Researcher: What surface does this minibinder cover? Its target is NADH dehydrogenase [ubiquinone] 1 alpha subcomplex assembly factor 3, from Roseobacteraceae.

Target: MAREGQTMIGQGMQLNEVTFSEARPVDGYGPGFFRVGGVLHNGALLVTATRLSSWGGYEDSASLIALVGTVDVVFIGTGSEIAHIPTALRQKLEEAGLGVEVMNSPAACRTYNVLLSEGRRIALAVLPV

Starting binder: NAALESFLRLRRRLKLSERTQAVLLYALEVSDEDDGFYGFIRNIDDAKLRAFYEAFRKRYGIR

Folding the sequences together gives this model.
Amino acid sequence: MAREGQTMIGQGMQLNEVTFSEARPVDGYGPGFFRVGGVLHNGALLVTATRLSSWGGYEDSASLIALVGTVDVVFIGTGSEIAHIPTALRQKLEEAGLGVEVMNSPAACRTYNVLLSEGRRIALAVLPV
Amino acid sequence: NAALESFLRLRRRLKLSERTQAVLLYALEVSDEDDGFYGFIRNIDDAKLRAFYEAFRKRYGIR
């Protein structure tokens, strides 16, 4: 369920964006959704140690580029099965200096959680299964 | 092998501890059966993790 009325986050409450005081793992997923830090979110997500928002998928390179300088690697989860991402998307991210790792969404979430628990600067851009 | 290549890229870029390398490699290799995913990562026995990591390194010649 979406939260309402919370104002303790640095930019105030945003319906499509959540700010974390502590990093939250992906602790579940299913058709069309993910559970992050115990909270269900529908659709594609962009997650970092400090933030969660909707992700516009492969056409939304802008929100990934905005991470340059704040994360070192972006994990792209391609849904239930691994798939190629657009070459232009990968090239844009790599040319900006981001590491790019592509895998199916369950694997992306597992890998993200491992590296998040080690305090690494990483992001997860993930399509639902 | 895509999982091996991903592991090596991540290891090079992120300067990971030996334990983190082992957990990462395991996460890249296993298929996710469902809700066990998160609990698995938290509860893996260190001995099993070490045995898996050493077997993988031997299989692929990783130093």

Modeller: It covers a helix and neighbouring strands and loops, where the target's hydrophobic Val73, Phe75, Val114 and Leu115 lie among charged Glu101, Arg110 and Arg120. All structures and binding changes here are computed predictions, not laboratory measurements.

Researcher: The first mutant changes binder Ser6 to Thr and Gly36 to Asp. Ser6 hydrogen-bonds to target Glu101; Gly36 has no stable contact. Beneficial, detrimental or neutral?

Modeller: Predicted beneficial, so this becomes the running best. Thr6 rests against Glu101 and Asp36 finds no partner, leaving it unclear which substitution helps.

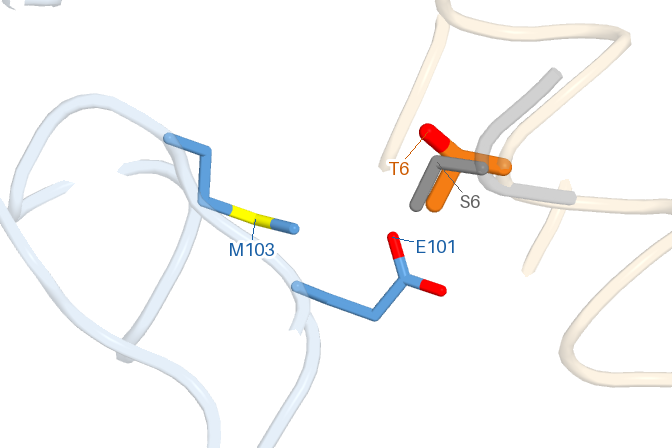
Ser6 to Thr beside target Glu101 and Met103, with the old side chain gray, the new orange and target residues blue. Only one of the repeated predictions is pictured each time, with dashes for its possible hydrogen bonds; the text follows the consensus of the predictions, so the two can differ.

Researcher: What is your verdict on Ser17 to Ala with Asp34 to Ser? Both sit in loops, and only Ser17 grazes the target, at Glu118.

Modeller: Neutral; predicted binding is flat, and neither is kept. Neither new residue engages the target, so these side chains probably contribute little.

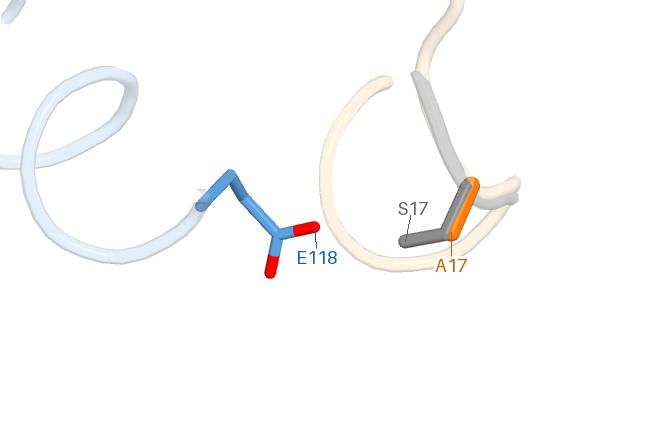
Ser17 to Ala near target Glu118.

Researcher: Binder Leu24, in helix 2, brushes target Thr111, Val114 and Leu115, while loop residue Phe37 lies against target Arg110. Do Leu24 to His and Phe37 to Ile diminish binding?

Modeller: Yes, greatly, in the prediction, and no reliable bound arrangement emerges. Polar histidine may suit that largely hydrophobic patch poorly, though either substitution could be responsible.

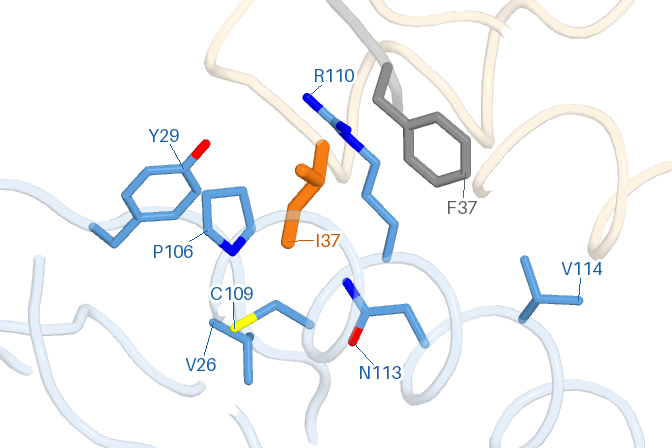
Phe37 to Ile with target Tyr29, Cys109 and Arg110.

Researcher: Would Thr6 to Gln, Arg9 to Lys and Val23 to Ala improve on the running best? In helix 1, Thr6 touches target Glu101 and Arg9 forms a salt bridge with it; Val23 meets target Val114.

Modeller: No, a predicted step backward. Gln6 hydrogen-bonds to the target's Val102 backbone, Lys9 keeps the bridge and Ala23 still meets Val114, but binder Leu10 loses target Val73. Thinner hydrophobic packing may be the cost.

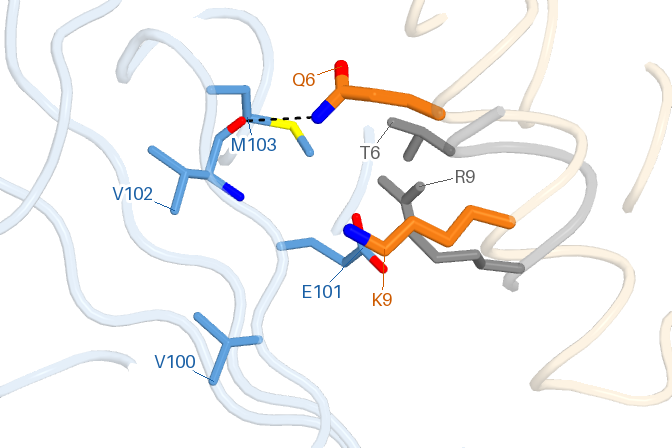
Thr6 to Gln and Arg9 to Lys near target Glu101 and Val102.

Researcher: Which way do Leu14 to Ser and Leu24 to Val shift affinity? Leu14 reaches from a loop to target Val73 and Leu115; Leu24 skims the target helix.

Modeller: Sharply downward, by prediction, with no dependable placement of the binder. Small, polar serine probably leaves that hydrophobic patch uncovered, although Val24 may share the blame.

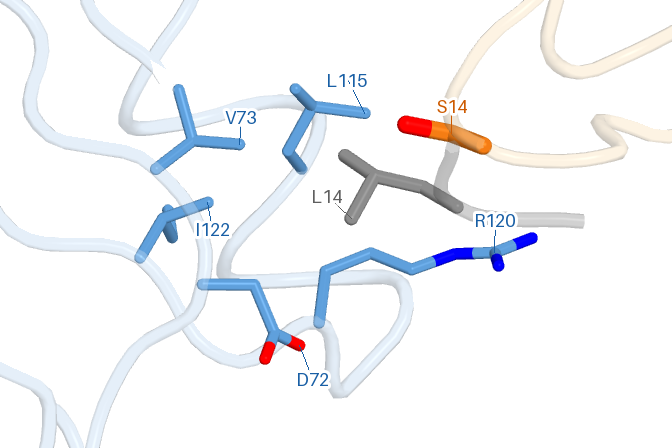
Leu14 to Ser with target Val73, Leu115 and Ile122.

Researcher: Binder Arg13 lies against target Asp72 and Val73, and binder Leu16 against target Leu115 and Arg120. With Arg13 to Gly and Leu16 to Gln, does it hold on as well?

Modeller: No, it is expected to hold far less well, and its position becomes uncertain. Glycine may loosen helix 1, while glutamine brings polarity to a hydrophobic contact.

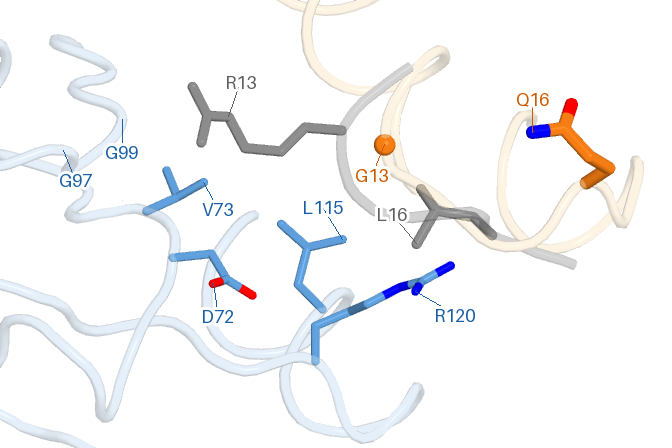
Arg13 to Gly and Leu16 to Gln with target Asp72, Val73, Leu115 and Arg120.

Researcher: How would you label Thr20 to Ile, Asp34 to Tyr and Phe37 to His? Thr20 hydrogen-bonds to target Glu118, Asp34 has no lasting partner, and Phe37 touches target Arg110.

Modeller: Detrimental, as modelled. Ile20 still touches Glu118, His37 retains Arg110, and Tyr34 stays unengaged. Losing threonine's hydroxyl, and its hydrogen bond, is a plausible cause.

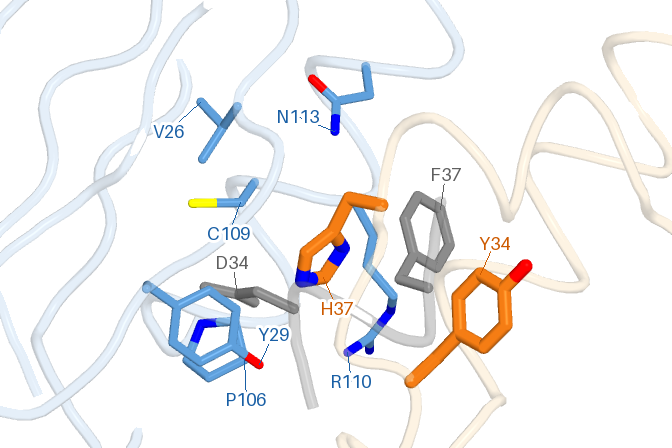
Phe37 to His and Asp34 to Tyr near target Tyr29 and Arg110, with the old binder overlaid on the new pose.

Researcher: Your verdict on Lys15 to Pro, Leu16 to Glu and Asp35 to Glu? Lys15's backbone hydrogen-bonds to target Arg120, Leu16 covers target Leu115 and Arg120, and Asp35 makes no regular contact.

Modeller: Strongly unfavourable; predicted binding falls, leaving no trustworthy arrangement to inspect. Proline may distort the loop, and a charge beside Leu115 is probably costly to bury.

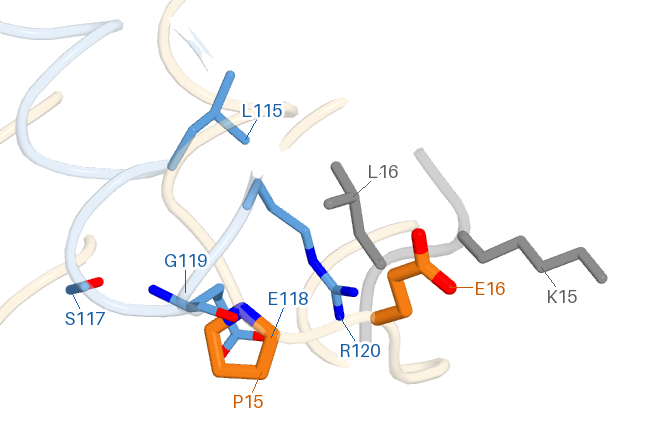
Leu16 to Glu and Lys15 to Pro near target Leu115 and Arg120, with the mutant overlaid on the earlier pose.

Researcher: Is binding diminished by Leu10 to Met, Val23 to Ala and Ala27 to Leu? Leu10 contacts target Val73, Phe75, Glu101 and Leu115; Val23 meets target Val114; Ala27's backbone bonds to target Arg110.

Modeller: Yes, predicted binding is diminished. Met10 loses Val73 and Leu115, and Ala23 hardly reaches Val114. Leu27 touches Arg110 and Val114, but binder Val30 loses its backbone bond to Arg110. The added bulk apparently cannot offset these losses.

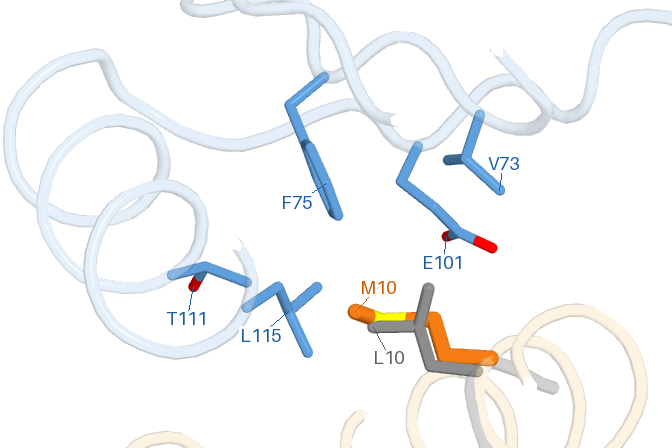
Leu10 to Met with target Val73, Phe75, Glu101 and Leu115.

Researcher: Is Phe37 to Pro alone an improvement on the running best? The phenylalanine leans on target Arg110.

Modeller: Yes, a predicted improvement, and it is kept. Pro37 nestles against target Val26, Asp27, Gly28, Tyr29, Cys109 and Arg110, with a backbone hydrogen bond to Asn113. Binder Asp34 and Asp35 now reach Tyr29 too. The compact, rigid ring probably lets the loop settle closer.

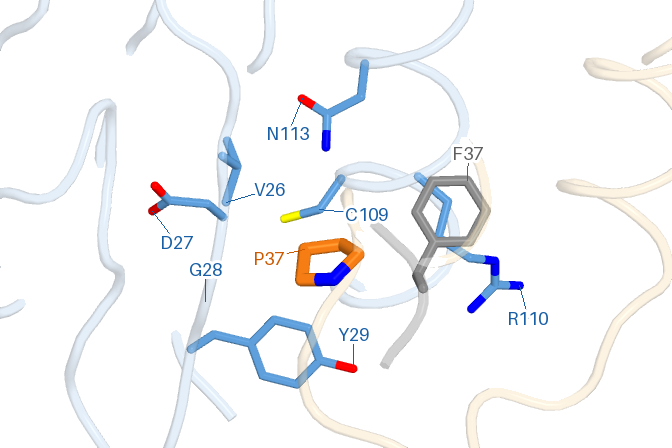
Phe37 to Pro among target Val26, Tyr29, Arg110 and Asn113, with the old binder overlaid on the new pose.

Researcher: Which way does Val23 to Leu move affinity? This helix 2 residue touches target Val114.

Modeller: Upward, in the prediction, and it carries forward. Leu23 has the same partner, so the contacts offer no clear explanation; its longer side chain may fit more snugly.

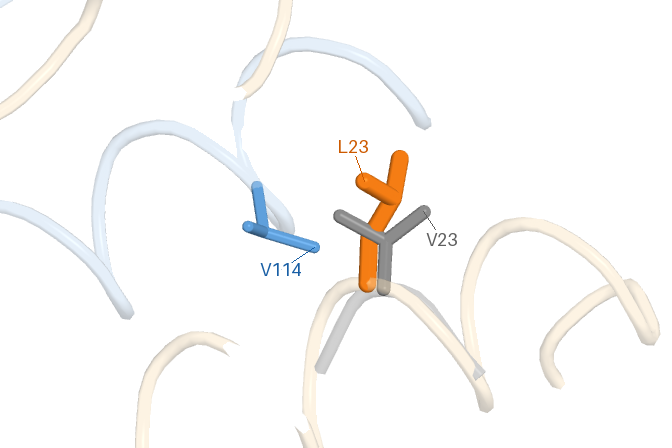
Val23 to Leu beside target Val114.

Researcher: Binder Val30, in a loop, hydrogen-bonds through its backbone to target Arg110. Does Val30 to Ala hold on as well?

Modeller: Yes, and even better as modelled, so it stays. Ala30 keeps the bond and also rests against Arg110, while the binder's Ser31 and Asp32 gain backbone bonds to target Arg110 and Tyr29, respectively. A smaller side chain likely allows a closer approach.

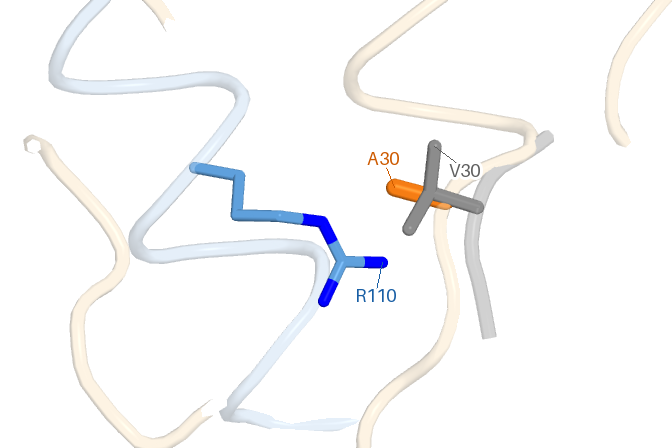
Val30 to Ala beside target Arg110.

Researcher: Choose a label for Asp35 to Arg. Asp35 lies against target Tyr29, and their backbones share a hydrogen bond.

Modeller: Predicted neutral, so the running best stands. Arg35 preserves both interactions, which suggests that charge matters little here.

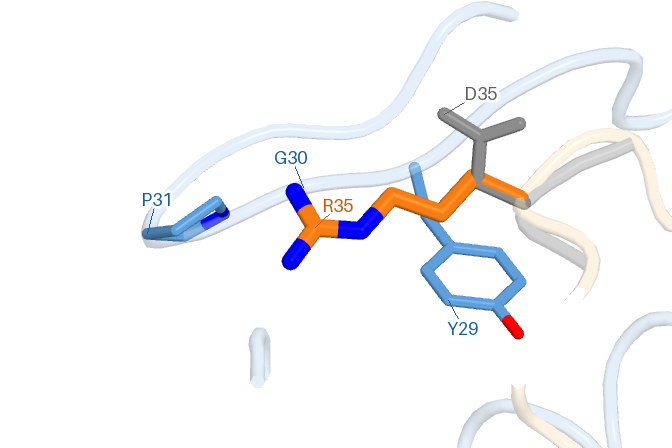
Asp35 to Arg near target Tyr29, Gly30 and Pro31.

Researcher: What verdict for Lys15 to Arg, Ser31 to Leu and Pro37 to Met? The first two make backbone bonds to target Arg120 and Arg110, respectively; Pro37 sits between the target's Tyr29 strand and its helix.

Modeller: Unfavourable; computed binding goes down. Both bonds disappear, as does binder Ala27's bond to Arg110, though Leu31 touches Arg110 and Met37 keeps broad contact. Added bulk or lost rigidity may unsettle the loop.

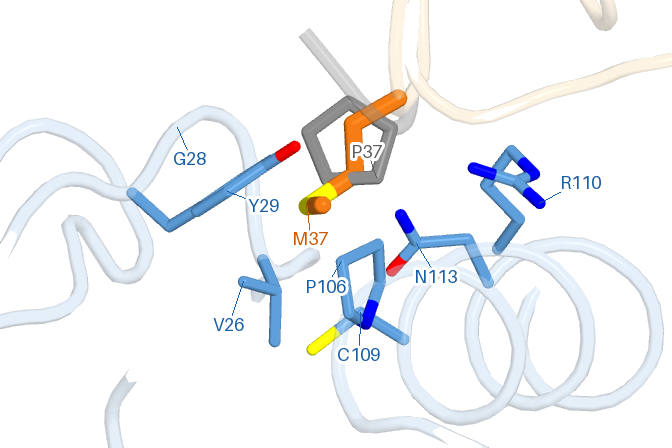
Pro37 to Met with target Tyr29, Pro106, Arg110 and Asn113.

Researcher: Does Lys15 to Arg alone diminish binding, given that backbone bond to target Arg120?

Modeller: No, predicted binding is about the same, and Lys15 stays. The bond survives, suggesting that the previous loss involved position 31 or 37.

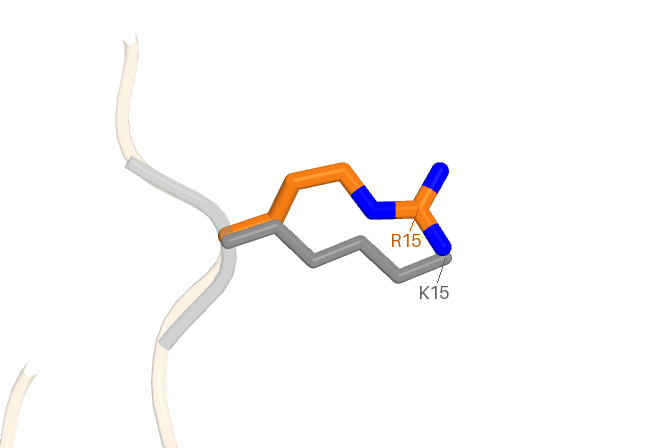
Lys15 to Arg, with no target residue close enough to draw.

Researcher: Would Arg13 to His be an improvement? Arg13 now hydrogen-bonds to the backbones of target Asp72 and Gly97 and touches Gly99.

Modeller: No, roughly equal in the prediction, and it is not adopted. His13 only grazes target Asp72 and Val73, so those hydrogen bonds seem dispensable.

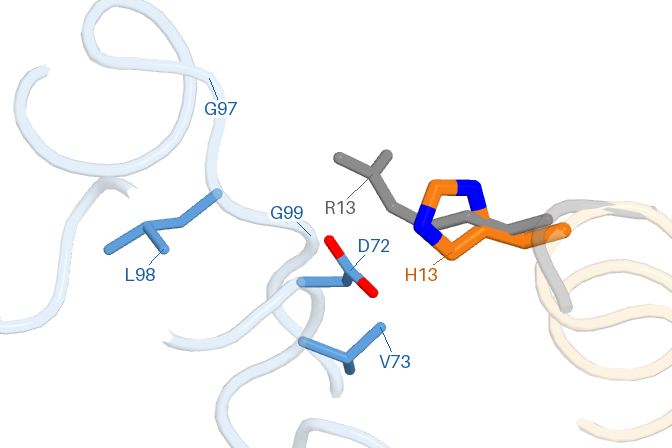
Arg13 to His near target Asp72, Val73 and Gly97.

Researcher: Predict the direction for Leu14 to Phe, Asp35 to Arg and Phe56 to Gln. Leu14 covers target Val73 and Leu115, Asp35 pairs with target Tyr29, and Phe56, in helix 4, has no persistent target contact.

Modeller: Upward; predicted affinity rises, and all three are kept. Phe14 additionally reaches target Arg120 and Ile122, Arg35 retains Tyr29, and Gln56 remains unengaged. The larger hydrophobic ring is the likeliest contributor, since Arg35 alone was neutral, but its effect is not isolated.

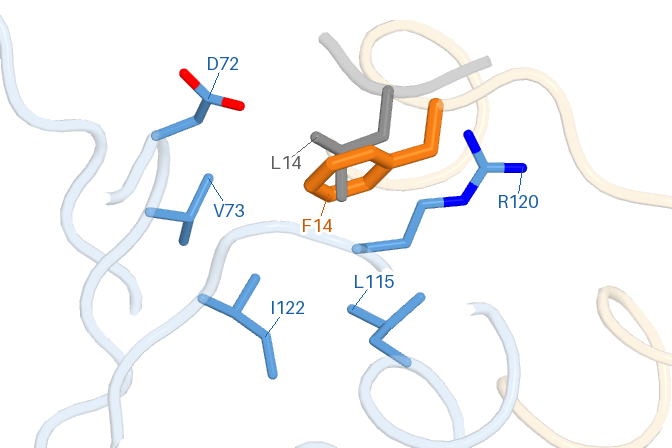
Leu14 to Phe with target Val73, Leu115, Arg120 and Ile122.

Researcher: Does the binder hold as well with Leu23 to Phe, Asp32 to Gln and Phe40 to His? Leu23 touches target Val114. Asp32 forms a salt bridge with target Arg110 and contacts Tyr29, Asn104 and Pro106. Phe40, in helix 3, covers Arg110 and Val114.

Modeller: No, its predicted hold is far weaker, and the binder shifts. Phe23 still meets Val114, but Gln32 disengages and His40 merely brushes target Tyr29, Gly30 and Pro31. Losing both charge pairing and packing around Arg110 probably matters, though Phe23 might also crowd the interface.

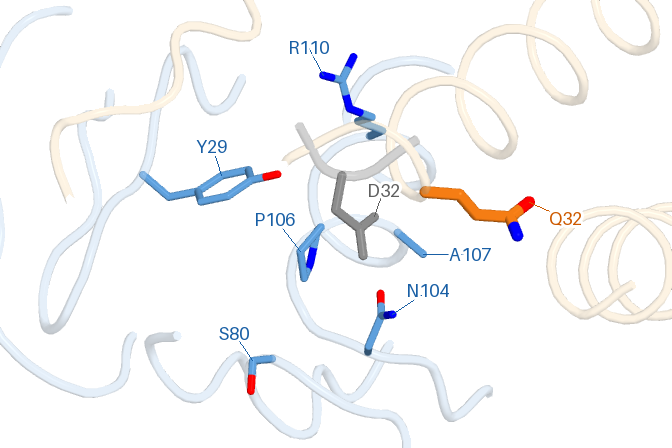
Asp32 to Gln with target Tyr29, Asn104, Pro106 and Arg110.

Researcher: Which label fits Tyr38 to His? This helix 3 tyrosine lies against target Pro25, Asp27 and Asn113.

Modeller: Detrimental, by prediction. His38 keeps Pro25 and Asp27, even hydrogen-bonding to the latter, but it loses Asn113, as do binder Pro37 and Ile41. Tyrosine's larger ring may keep this whole segment seated.

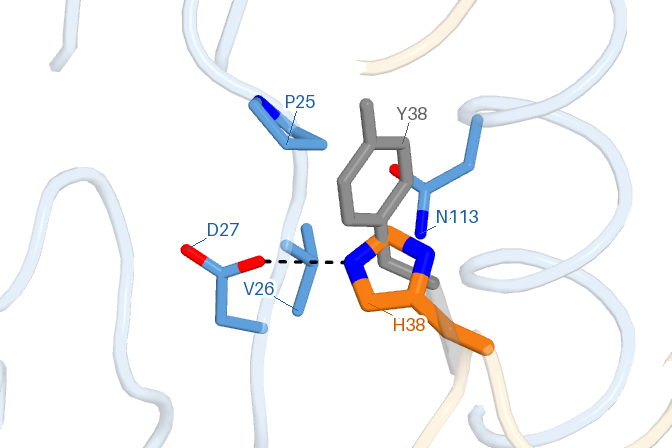
Tyr38 to His near target Pro25, Asp27 and Asn113.

Researcher: Which design is best overall?

Modeller: The one carrying Thr6, Phe14, Leu23, Ala30, Arg35, Asp36, Pro37 and Gln56. It is predicted to bind far better than the start, with a confidently modelled interface.

Final binder: NAALETFLRLRRRFKLSERTQALLLYALEASDEDRDPYGFIRNIDDAKLRAFYEAQRKRYGIR

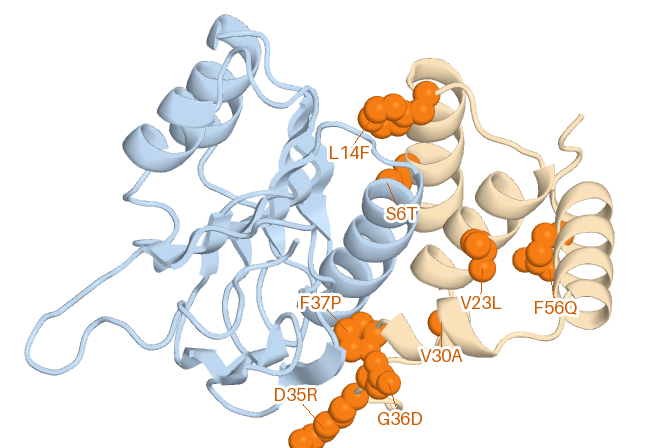
The final complex, with the target pale blue, the binder pale orange and side chains that differ from the start as orange spheres.

Researcher: What does this target want from a binder?

Modeller: The predictions favour hydrophobic side chains at binder positions 10, 14 and 16, covering target Val73, Phe75 and Leu115, and leucine at 23 against target Val114. Alongside them, binder Arg9 pairs with target Glu101, and binder Thr20 with target Glu118.

They also favour a close-fitting loop around target Tyr29 and Arg110: on the binder, small Ala30, acidic Asp32 and rigid Pro37, followed by aromatic Tyr38 and Phe40. Binder positions 13, 15 and 35 tolerate the single substitutions tried.

They argue against histidine at 38 and, less certainly because the substitutions came in groups, against polar residues at 14 or 16, alanine at 23, replacing Leu24, or removing Thr20's hydroxyl or Asp32's charge.